A minibinder against a stress responsive alpha/beta barrel protein

The target is a stress responsive alpha/beta barrel protein from Burkholderiales, and the sequence used here may represent a single domain of it. Its binding site lies where a helical stretch meets a set of strands.

The target sequence is: MFSHTVLLKFTRSDEDFFKQIRDYTERMRAECDGVKELHFVQNESSRSSGFTHGFITSFVDEAAHDRYQNVPVHIELKQYMMPHVSDLVVLDSTIS

The starting binder, a 92-residue minibinder, is: SEEEEREDREIDRLLRQLEVALERYGGDDPEMRRQFREIKRRRGQLRQYYRYVRFVIRRAVRRVRRSGARSPEEMRRIIRRALRLLLGLLYF

This is the structural model for those sequences.
Amino acid sequence: MFSHTVLLKFTRSDEDFFKQIRDYTERMRAECDGVKELHFVQNESSRSSGFTHGFITSFVDEAAHDRYQNVPVHIELKQYMMPHVSDLVVLDSTIS
Amino acid sequence: SEEEEREDREIDRLLRQLEVALERYGGDDPEMRRQFREIKRRRGQLRQYYRYVRFVIRRAVRRVRRSGARSPEEMRRIIRRALRLLLGLLYF
């Protein structure tokens, strides 16, 4: 299993923005092969360091994660979301 | 297309500016050099995010070039964050 976790800081905080990201997330779950988990979540921790949201994703293997990078709906999400991202950190791990 | 070629040339110019900033202000940090090499290797994917890539690099370069009492550590943090954002874009 390949785990891919992304923590995000945004320059937008309106609900329409987050709803659009959730709509993309639903489309990605339907269109991406090899995705076991894919969640866009609010960070509930008081120790968030300003990272208010995250993607919690897991794939059957690293090759599935590589294919995910090129799925059109994922590219659309990045084009929509990334202009409003001020910082991010990533934890990638193979879990076997 | 002519617009795509122009954007490719501007991305190359922006990456050269970021490389100079990394060399001047990044210190002897092998991780940041590795991150920059990886971004360069995948530069062909950056054009589809051209406006964001331009914003990230220009902001980082302007901030490290501004006069003031910025510490070397602060300069490194600015560059490291730019690298993090570009890698996040490519591997998100």

On the target, the helical side of the site includes Q69, H74, I75, K78, Q79, M81 and M82. A loop carrying P83 and V85 leads into a strand with S86, D87 and L88, and other strands supply H4, V6, L8 and F55. The binder meets this surface with its third and fourth helices, the loop before the third, and its C-terminal residue.

All structures and changes in binding described here are computed, and none is measured. Each trial is built on and compared with the parent sequence, meaning the best design up to that point.

The first trial is L85→T, in the binder's fourth helix, where the leucine rests against target S86 and D87. The variant is predicted to bind less strongly than the parent sequence. It has no reliable modelled position on the target. Threonine is shorter, more polar and less suited to a helix, any of which could undermine the packing.

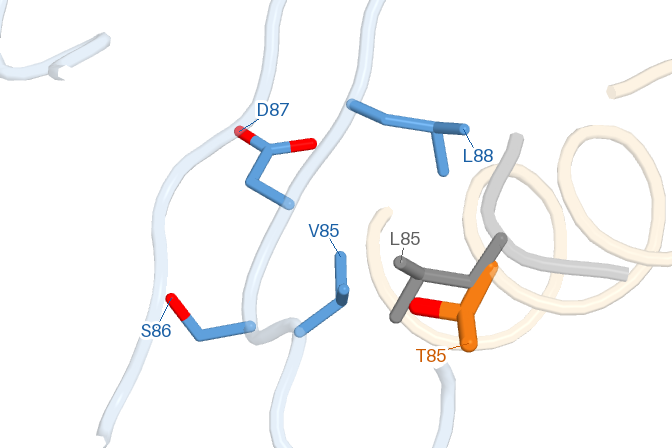
Binder L85→T beside target V85, S86, D87 and L88, with the old side chain in gray, the new one in orange and target residues in blue. The close-ups each come from a single predicted structure, whose polar contacts are dashed; only those that persist from model to model count as bonds in the text.

The mutation L85→E replaces the same leucine, on target S86 and D87, with an acid. Predicted affinity shows a steep decline from the parent sequence. Again the binder cannot be placed with confidence. A carboxylate is costly to bury, and here it would probably also be repelled by target D87.

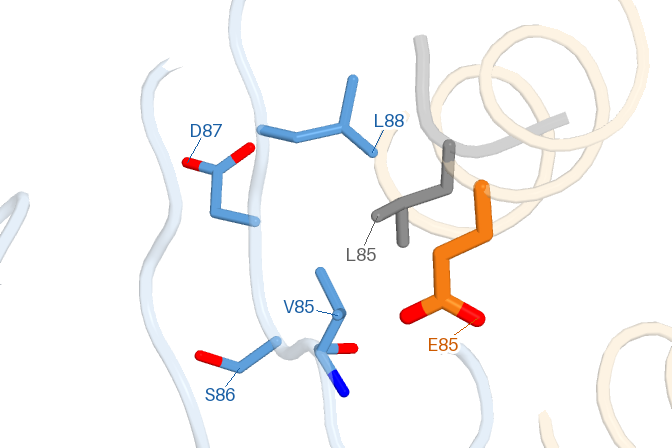
Binder L85→E with target V85, S86, D87 and L88.

One turn along the helix, L89→V shortens a residue that lies on target M82 and hydrogen-bonds through its backbone to target K78. This variant is expected to bind about as tightly as the parent sequence. Valine keeps both interactions, suggesting that leucine's full length is unnecessary. Nearby, binder Y49 gains a hydrogen bond to target K78, while binder R84 loses one to the backbone of target L88.

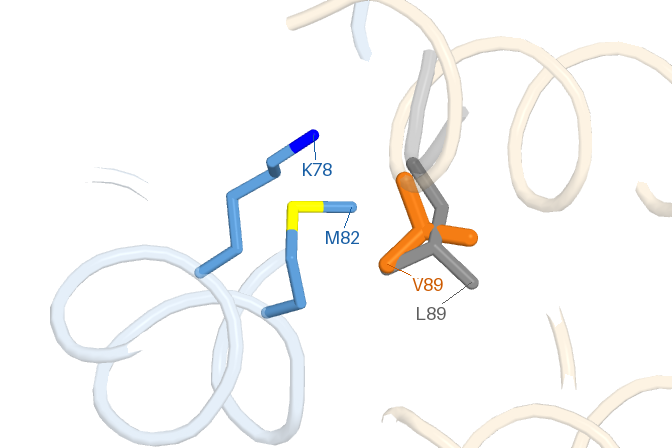
Binder L89→V with target K78 and M82.

The mutation G88→L adds a side chain where the binder's glycine only grazes target L88. Computed affinity falls below that of the parent sequence. No dependable complex emerges, but a plausible reading is that the helix passes too close to the target strand to admit a leucine.

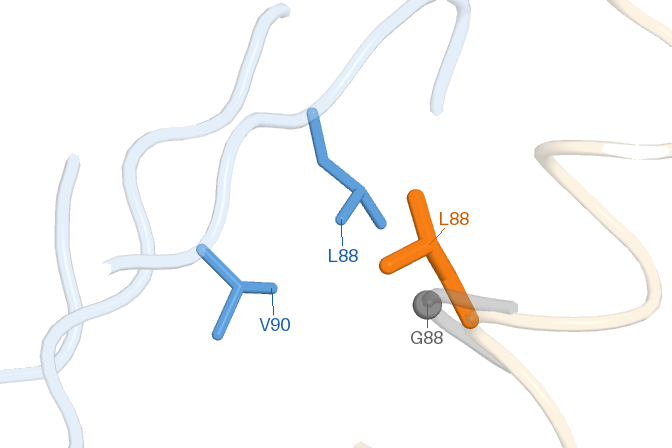
Binder G88→L with target L88 and V90.

Next, Y91→F removes the hydroxyl from a binder residue whose backbone hydrogen-bonds to target Q69. The change seems to do nothing to predicted binding. Phenylalanine retains the bond, as one would expect of an interaction made by the main chain.

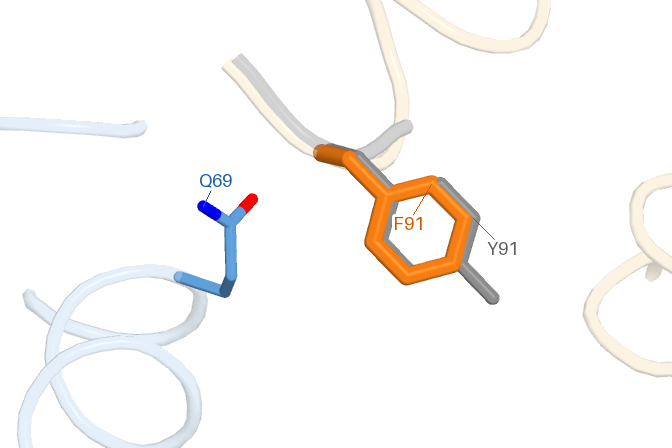
Binder Y91→F with target Q69.

The mutation Y91→S removes the whole ring from that partner of target Q69. Against the parent sequence, modelled binding is about equivalent. Serine only brushes target H4 and Q69, and the backbone bond is gone, so neither ring nor bond appears essential.

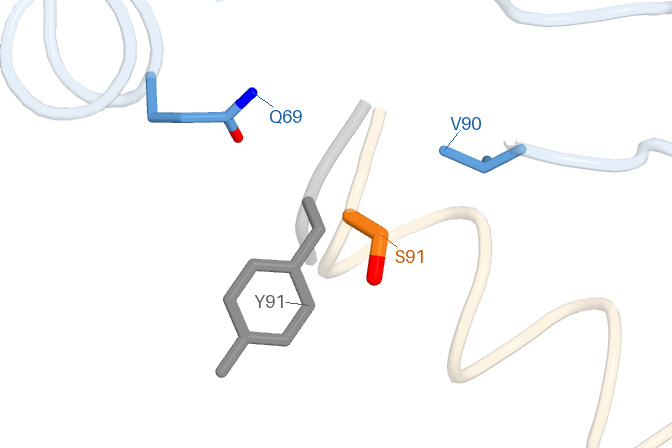
Binder Y91→S with target Q69 and V90.

The next trial is Q48→S + L89→I + L90→I + F92→L. Binder Q48 makes a backbone hydrogen bond to target Q79, L89 contacts target K78 and M82, and L90 skims target Q69 and K78. The terminal F92 sits in a pocket of target V6, F55, L77, K78 and M81, its backbone bonded to target Q69 and H74. The variant is predicted to bind about as strongly as the parent sequence. The first three positions keep their contacts, and L92 keeps its backbone bonds but no longer reaches target F55 or L77. The pocket seems to accept an aliphatic group, although offsetting effects among the mutations cannot be excluded.

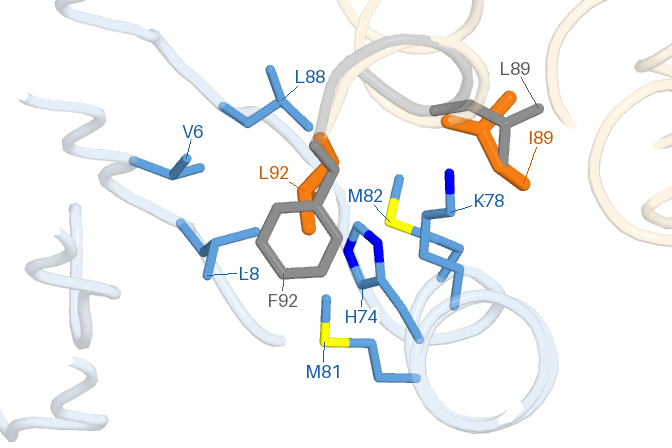
Binder F92→L and L89→I with target V6, L8, H74, K78, M81, M82 and L88.

The mutation L89→Y enlarges the binder residue that meets target K78 and M82. Predicted affinity shows no real departure from the parent sequence. Tyrosine makes the same backbone bond and the same packing contact. Since valine also serves, this position probably has spare room around it.

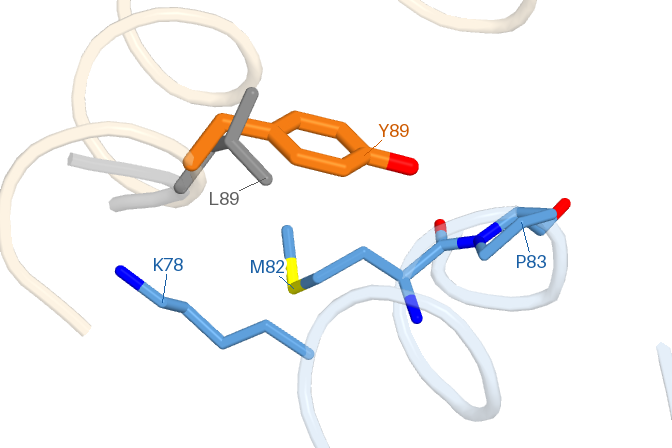
Binder L89→Y with target K78, M82 and P83.

In Y49→L + R84→V + L85→R + L90→S, binder Y49 starts out against target I75, K78 and Q79, while R84 forms a salt bridge with target D87 and a hydrogen bond to the backbone of target L88. Binder L85 lies on the target strand, and L90 is peripheral. This variant is expected to bind far less tightly than the parent sequence. No trustworthy placement is found. Losing L85 is a likely contributor, given the single mutations there, but the ring and the salt bridge disappear at the same time.

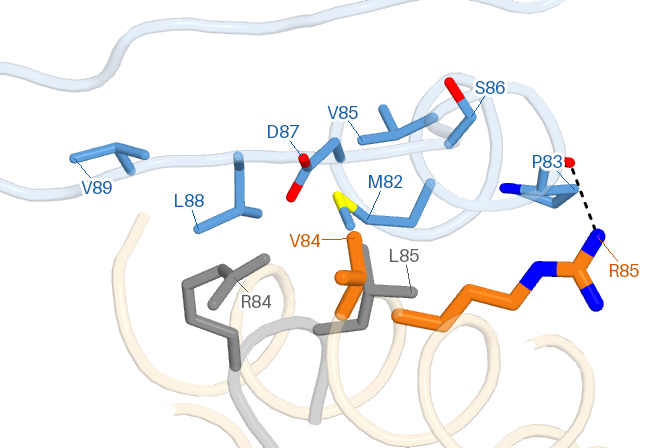
Binder L85→R and R84→V with target M82, P83, V85, S86, D87, L88 and V89.

The mutation F92→K puts a charge on the binder residue that fills the pocket around target V6, F55 and M81. Computed affinity drops below that of the parent sequence. Lysine preserves the backbone bonds to target Q69 and H74 but packs only on target V6. Those bonds apparently cannot make up for the lost nonpolar contact.

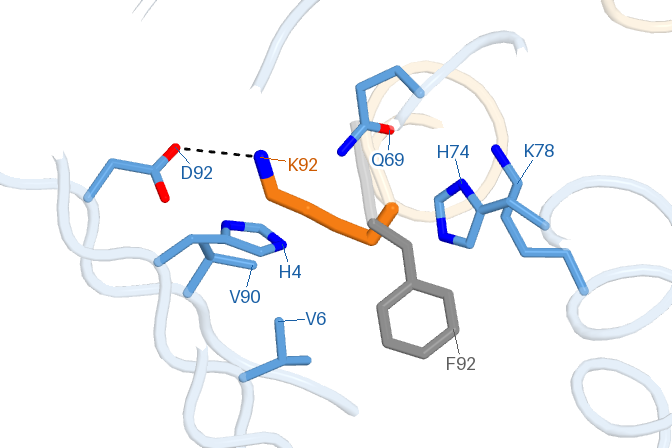
Binder F92→K with target H4, V6, Q69, H74, K78, V90 and D92.

The combination R81→Q + L85→R + L89→N + Y91→F alters the binder's fourth helix at its contacts with target D87, S86, M82, K78 and Q69. The change seems to hurt predicted binding badly. The complex cannot be modelled with confidence. Y91→F is neutral alone, so suspicion falls on the others, especially the two that turn leucines polar, though their shares cannot be separated.

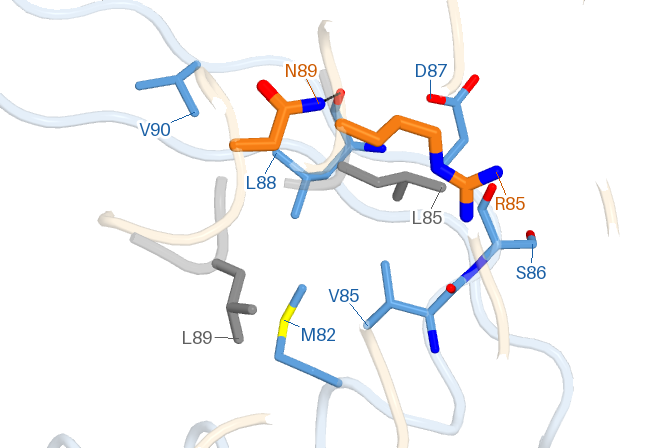
Binder L85→R and L89→N with target M82, V85, S86, D87, L88 and V90.

In the binder's third helix, Y52→V replaces a ring that lies on target M82 and P83. Against the parent sequence, modelled binding is stronger, and this variant becomes the new parent sequence. Valine holds both contacts and adds target Q79. Binder Y49 gains a hydrogen bond to target K78, L85 shifts from target S86 toward target V85, and F92 leaves target L77. The smaller side chain may let the binder settle more snugly, even though binder R81 now approaches the like charge of target K9.

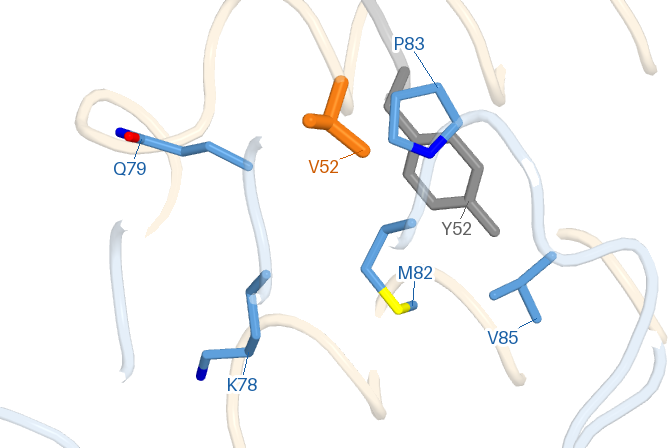
Binder Y52→V with target K78, Q79, M82, P83 and V85.

The mutation F92→M returns to the pocket, where the binder's ring now touches target V6, F55, K78, M81 and M82. The variant is predicted to bind far more strongly than the parent sequence, and is carried forward. Methionine keeps most of that packing, trading target M82 for target L8, and its backbone bonds to target H4 as well as Q69 and H74. A flexible, unbranched, nonpolar chain probably follows the pocket better than a rigid ring, without the charge that lysine brings.

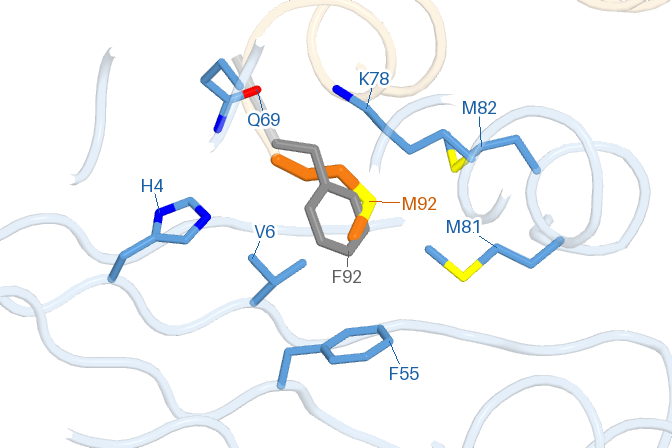
Binder F92→M with target H4, V6, F55, Q69, K78, M81 and M82.

The mutation L85→M alters a binder leucine that by now spans target M82, V85, S86, D87 and L88. Predicted affinity shows a large decline from the parent sequence. Methionine retains only target M82 and V85, losing the strand. Nonpolar character alone is thus unlikely to suffice here, and leucine's particular size and branching seem to matter.

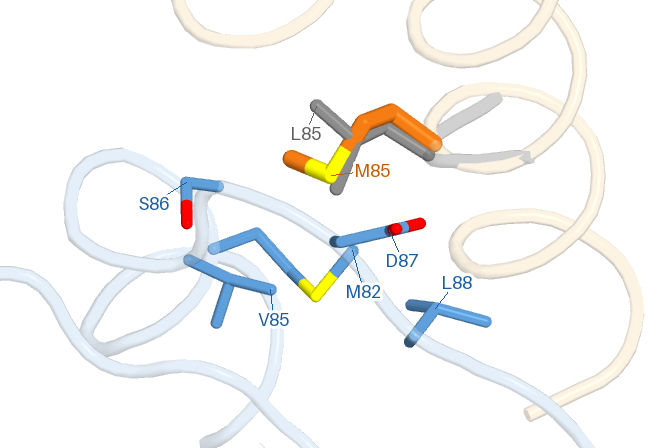
Binder L85→M with target M82, V85, S86, D87 and L88.

The next trial is R16→D + Y49→F + F55→V + V56→I. Binder Y49 packs on target I75, K78 and Q79 and hydrogen-bonds to K78, binder F55 touches target P83, and R16 and V56 have no lasting contact. This variant is expected to bind more tightly than the parent sequence, and all four mutations are kept. F49 preserves the packing without the hydrogen bond, V55 withdraws from the target, and D16 and I56 remain clear of it. Binder R59 gains a hydrogen bond to the backbone of target P83, perhaps using space vacated at position 55, but no single mutation can be credited.

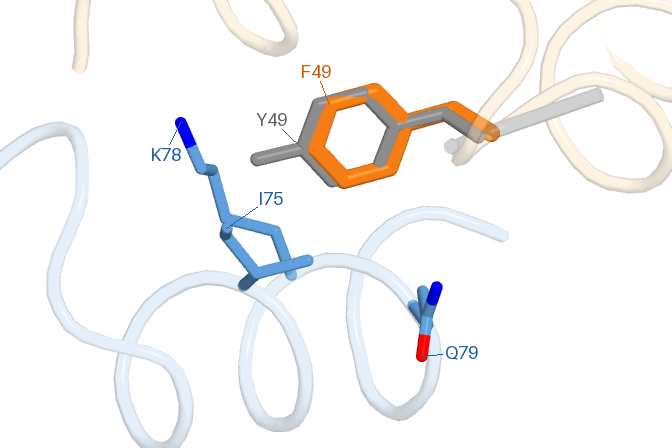
Binder Y49→F with target I75, K78 and Q79.

In G26→A + Q48→P + R54→A + R76→A, only binder Q48 is a steady interface residue, touching target I75 and bonding through its backbone to target Q79. Computed affinity stays about level with the parent sequence. Proline keeps the bond but loses I75, the alanines stay off the target, and binder M92 recovers a backbone bond to target H4 that comes and goes between models. As with serine earlier, the main chain at position 48 seems to count for more than the side chain.

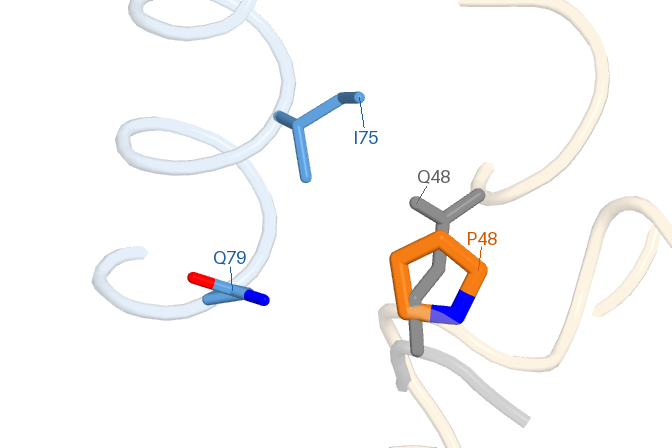
Binder Q48→P with target I75 and Q79.

The mutation F49→E exchanges the binder ring on target I75, K78 and Q79 for an acid. The change seems to hurt predicted binding severely. Glutamate forms a salt bridge with target K78, but the ring's packing vanishes, as do the contacts of binder Q48 with target I75 and binder L89 with target M82. An exposed ion pair competes with water and is probably a poor substitute for covering this helix, including the hydrocarbon stem of the lysine.

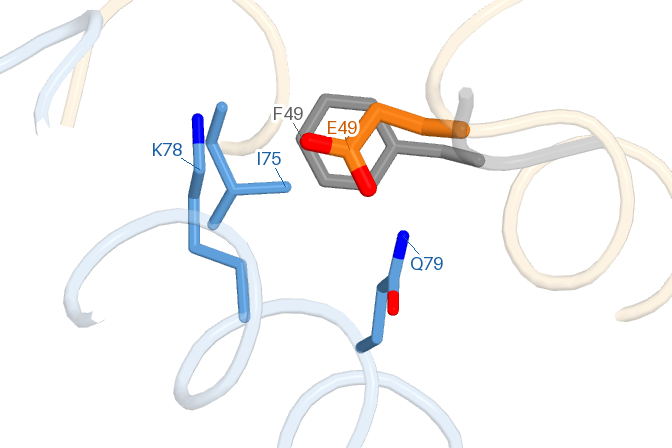
Binder F49→E with target I75, K78 and Q79.

The mutation E74→A removes a charge from a part of the binder's fourth helix that makes no persistent target contact. Against the parent sequence, modelled binding is about equivalent. Alanine also stays out of reach, which fits the lack of effect.

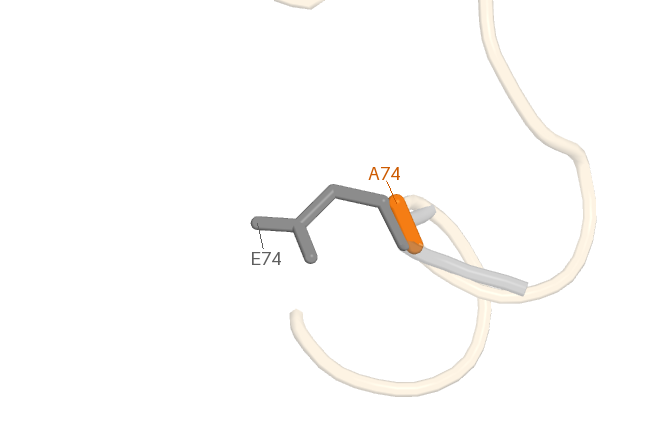
Binder E74→A, with no target residue near enough to be drawn.

The mutation R63→E reverses a charge in the binder's third helix, also without steady target contact. The variant is predicted to bind about as strongly as the parent sequence. Glutamate stays off the target. Binder R59 and R84 gain hydrogen bonds to the backbones of target V85 and L88, respectively, and the contacts do not explain why these bring no benefit.

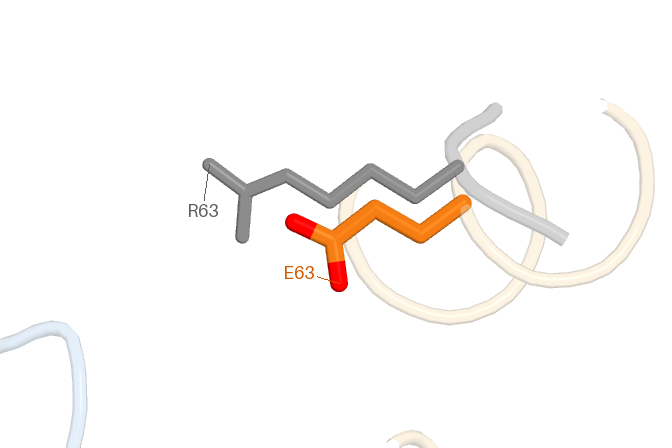
Binder R63→E, with no target residue close enough to be shown.

The best design overall carries R16→D + Y49→F + Y52→V + F55→V + V56→I + F92→M. It is predicted to bind far better than the starting binder, and its interface is modelled with confidence.

Its sequence is: SEEEEREDREIDRLLDQLEVALERYGGDDPEMRRQFREIKRRRGQLRQFYRVVRVIIRRAVRRVRRSGARSPEEMRRIIRRALRLLLGLLYM

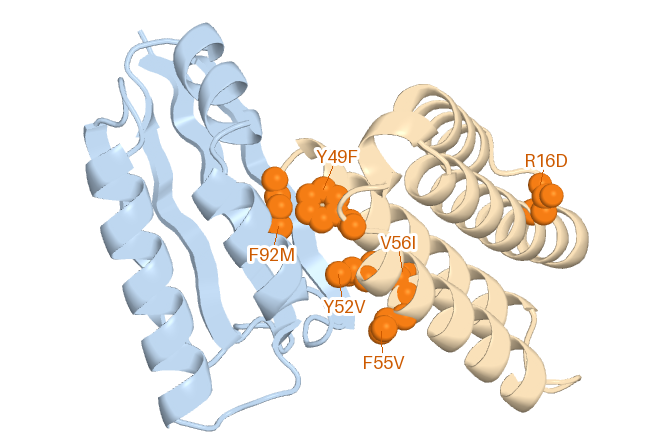
The whole final complex, with the target in pale blue, the binder in pale orange and side chains that differ from the start as orange spheres.

For this target, the predictions favor well-fitted nonpolar side chains at a few binder positions. Position 92 does best with methionine in the pocket of target V6, L8, F55, M81 and M82, with its backbone bonded to target Q69 and H74. Position 85 favors leucine against the target segment from V85 to L88, and position 49 an aromatic ring over target I75, K78 and Q79. At position 52, compact valine is preferred to tyrosine beside target M82 and P83, and at position 88, glycine to leucine.

Around this core, binder R84 pairs with target D87 and binder R59 bonds to the backbone of target P83, though neither is tested alone. Binder positions 48, 89 and 91 tolerate varied side chains. The predictions argue against charges at binder positions 49, 85 and 92, even where a salt bridge can form, against bulk at position 88, and against replacing binder L85 even with a residue as similar as methionine.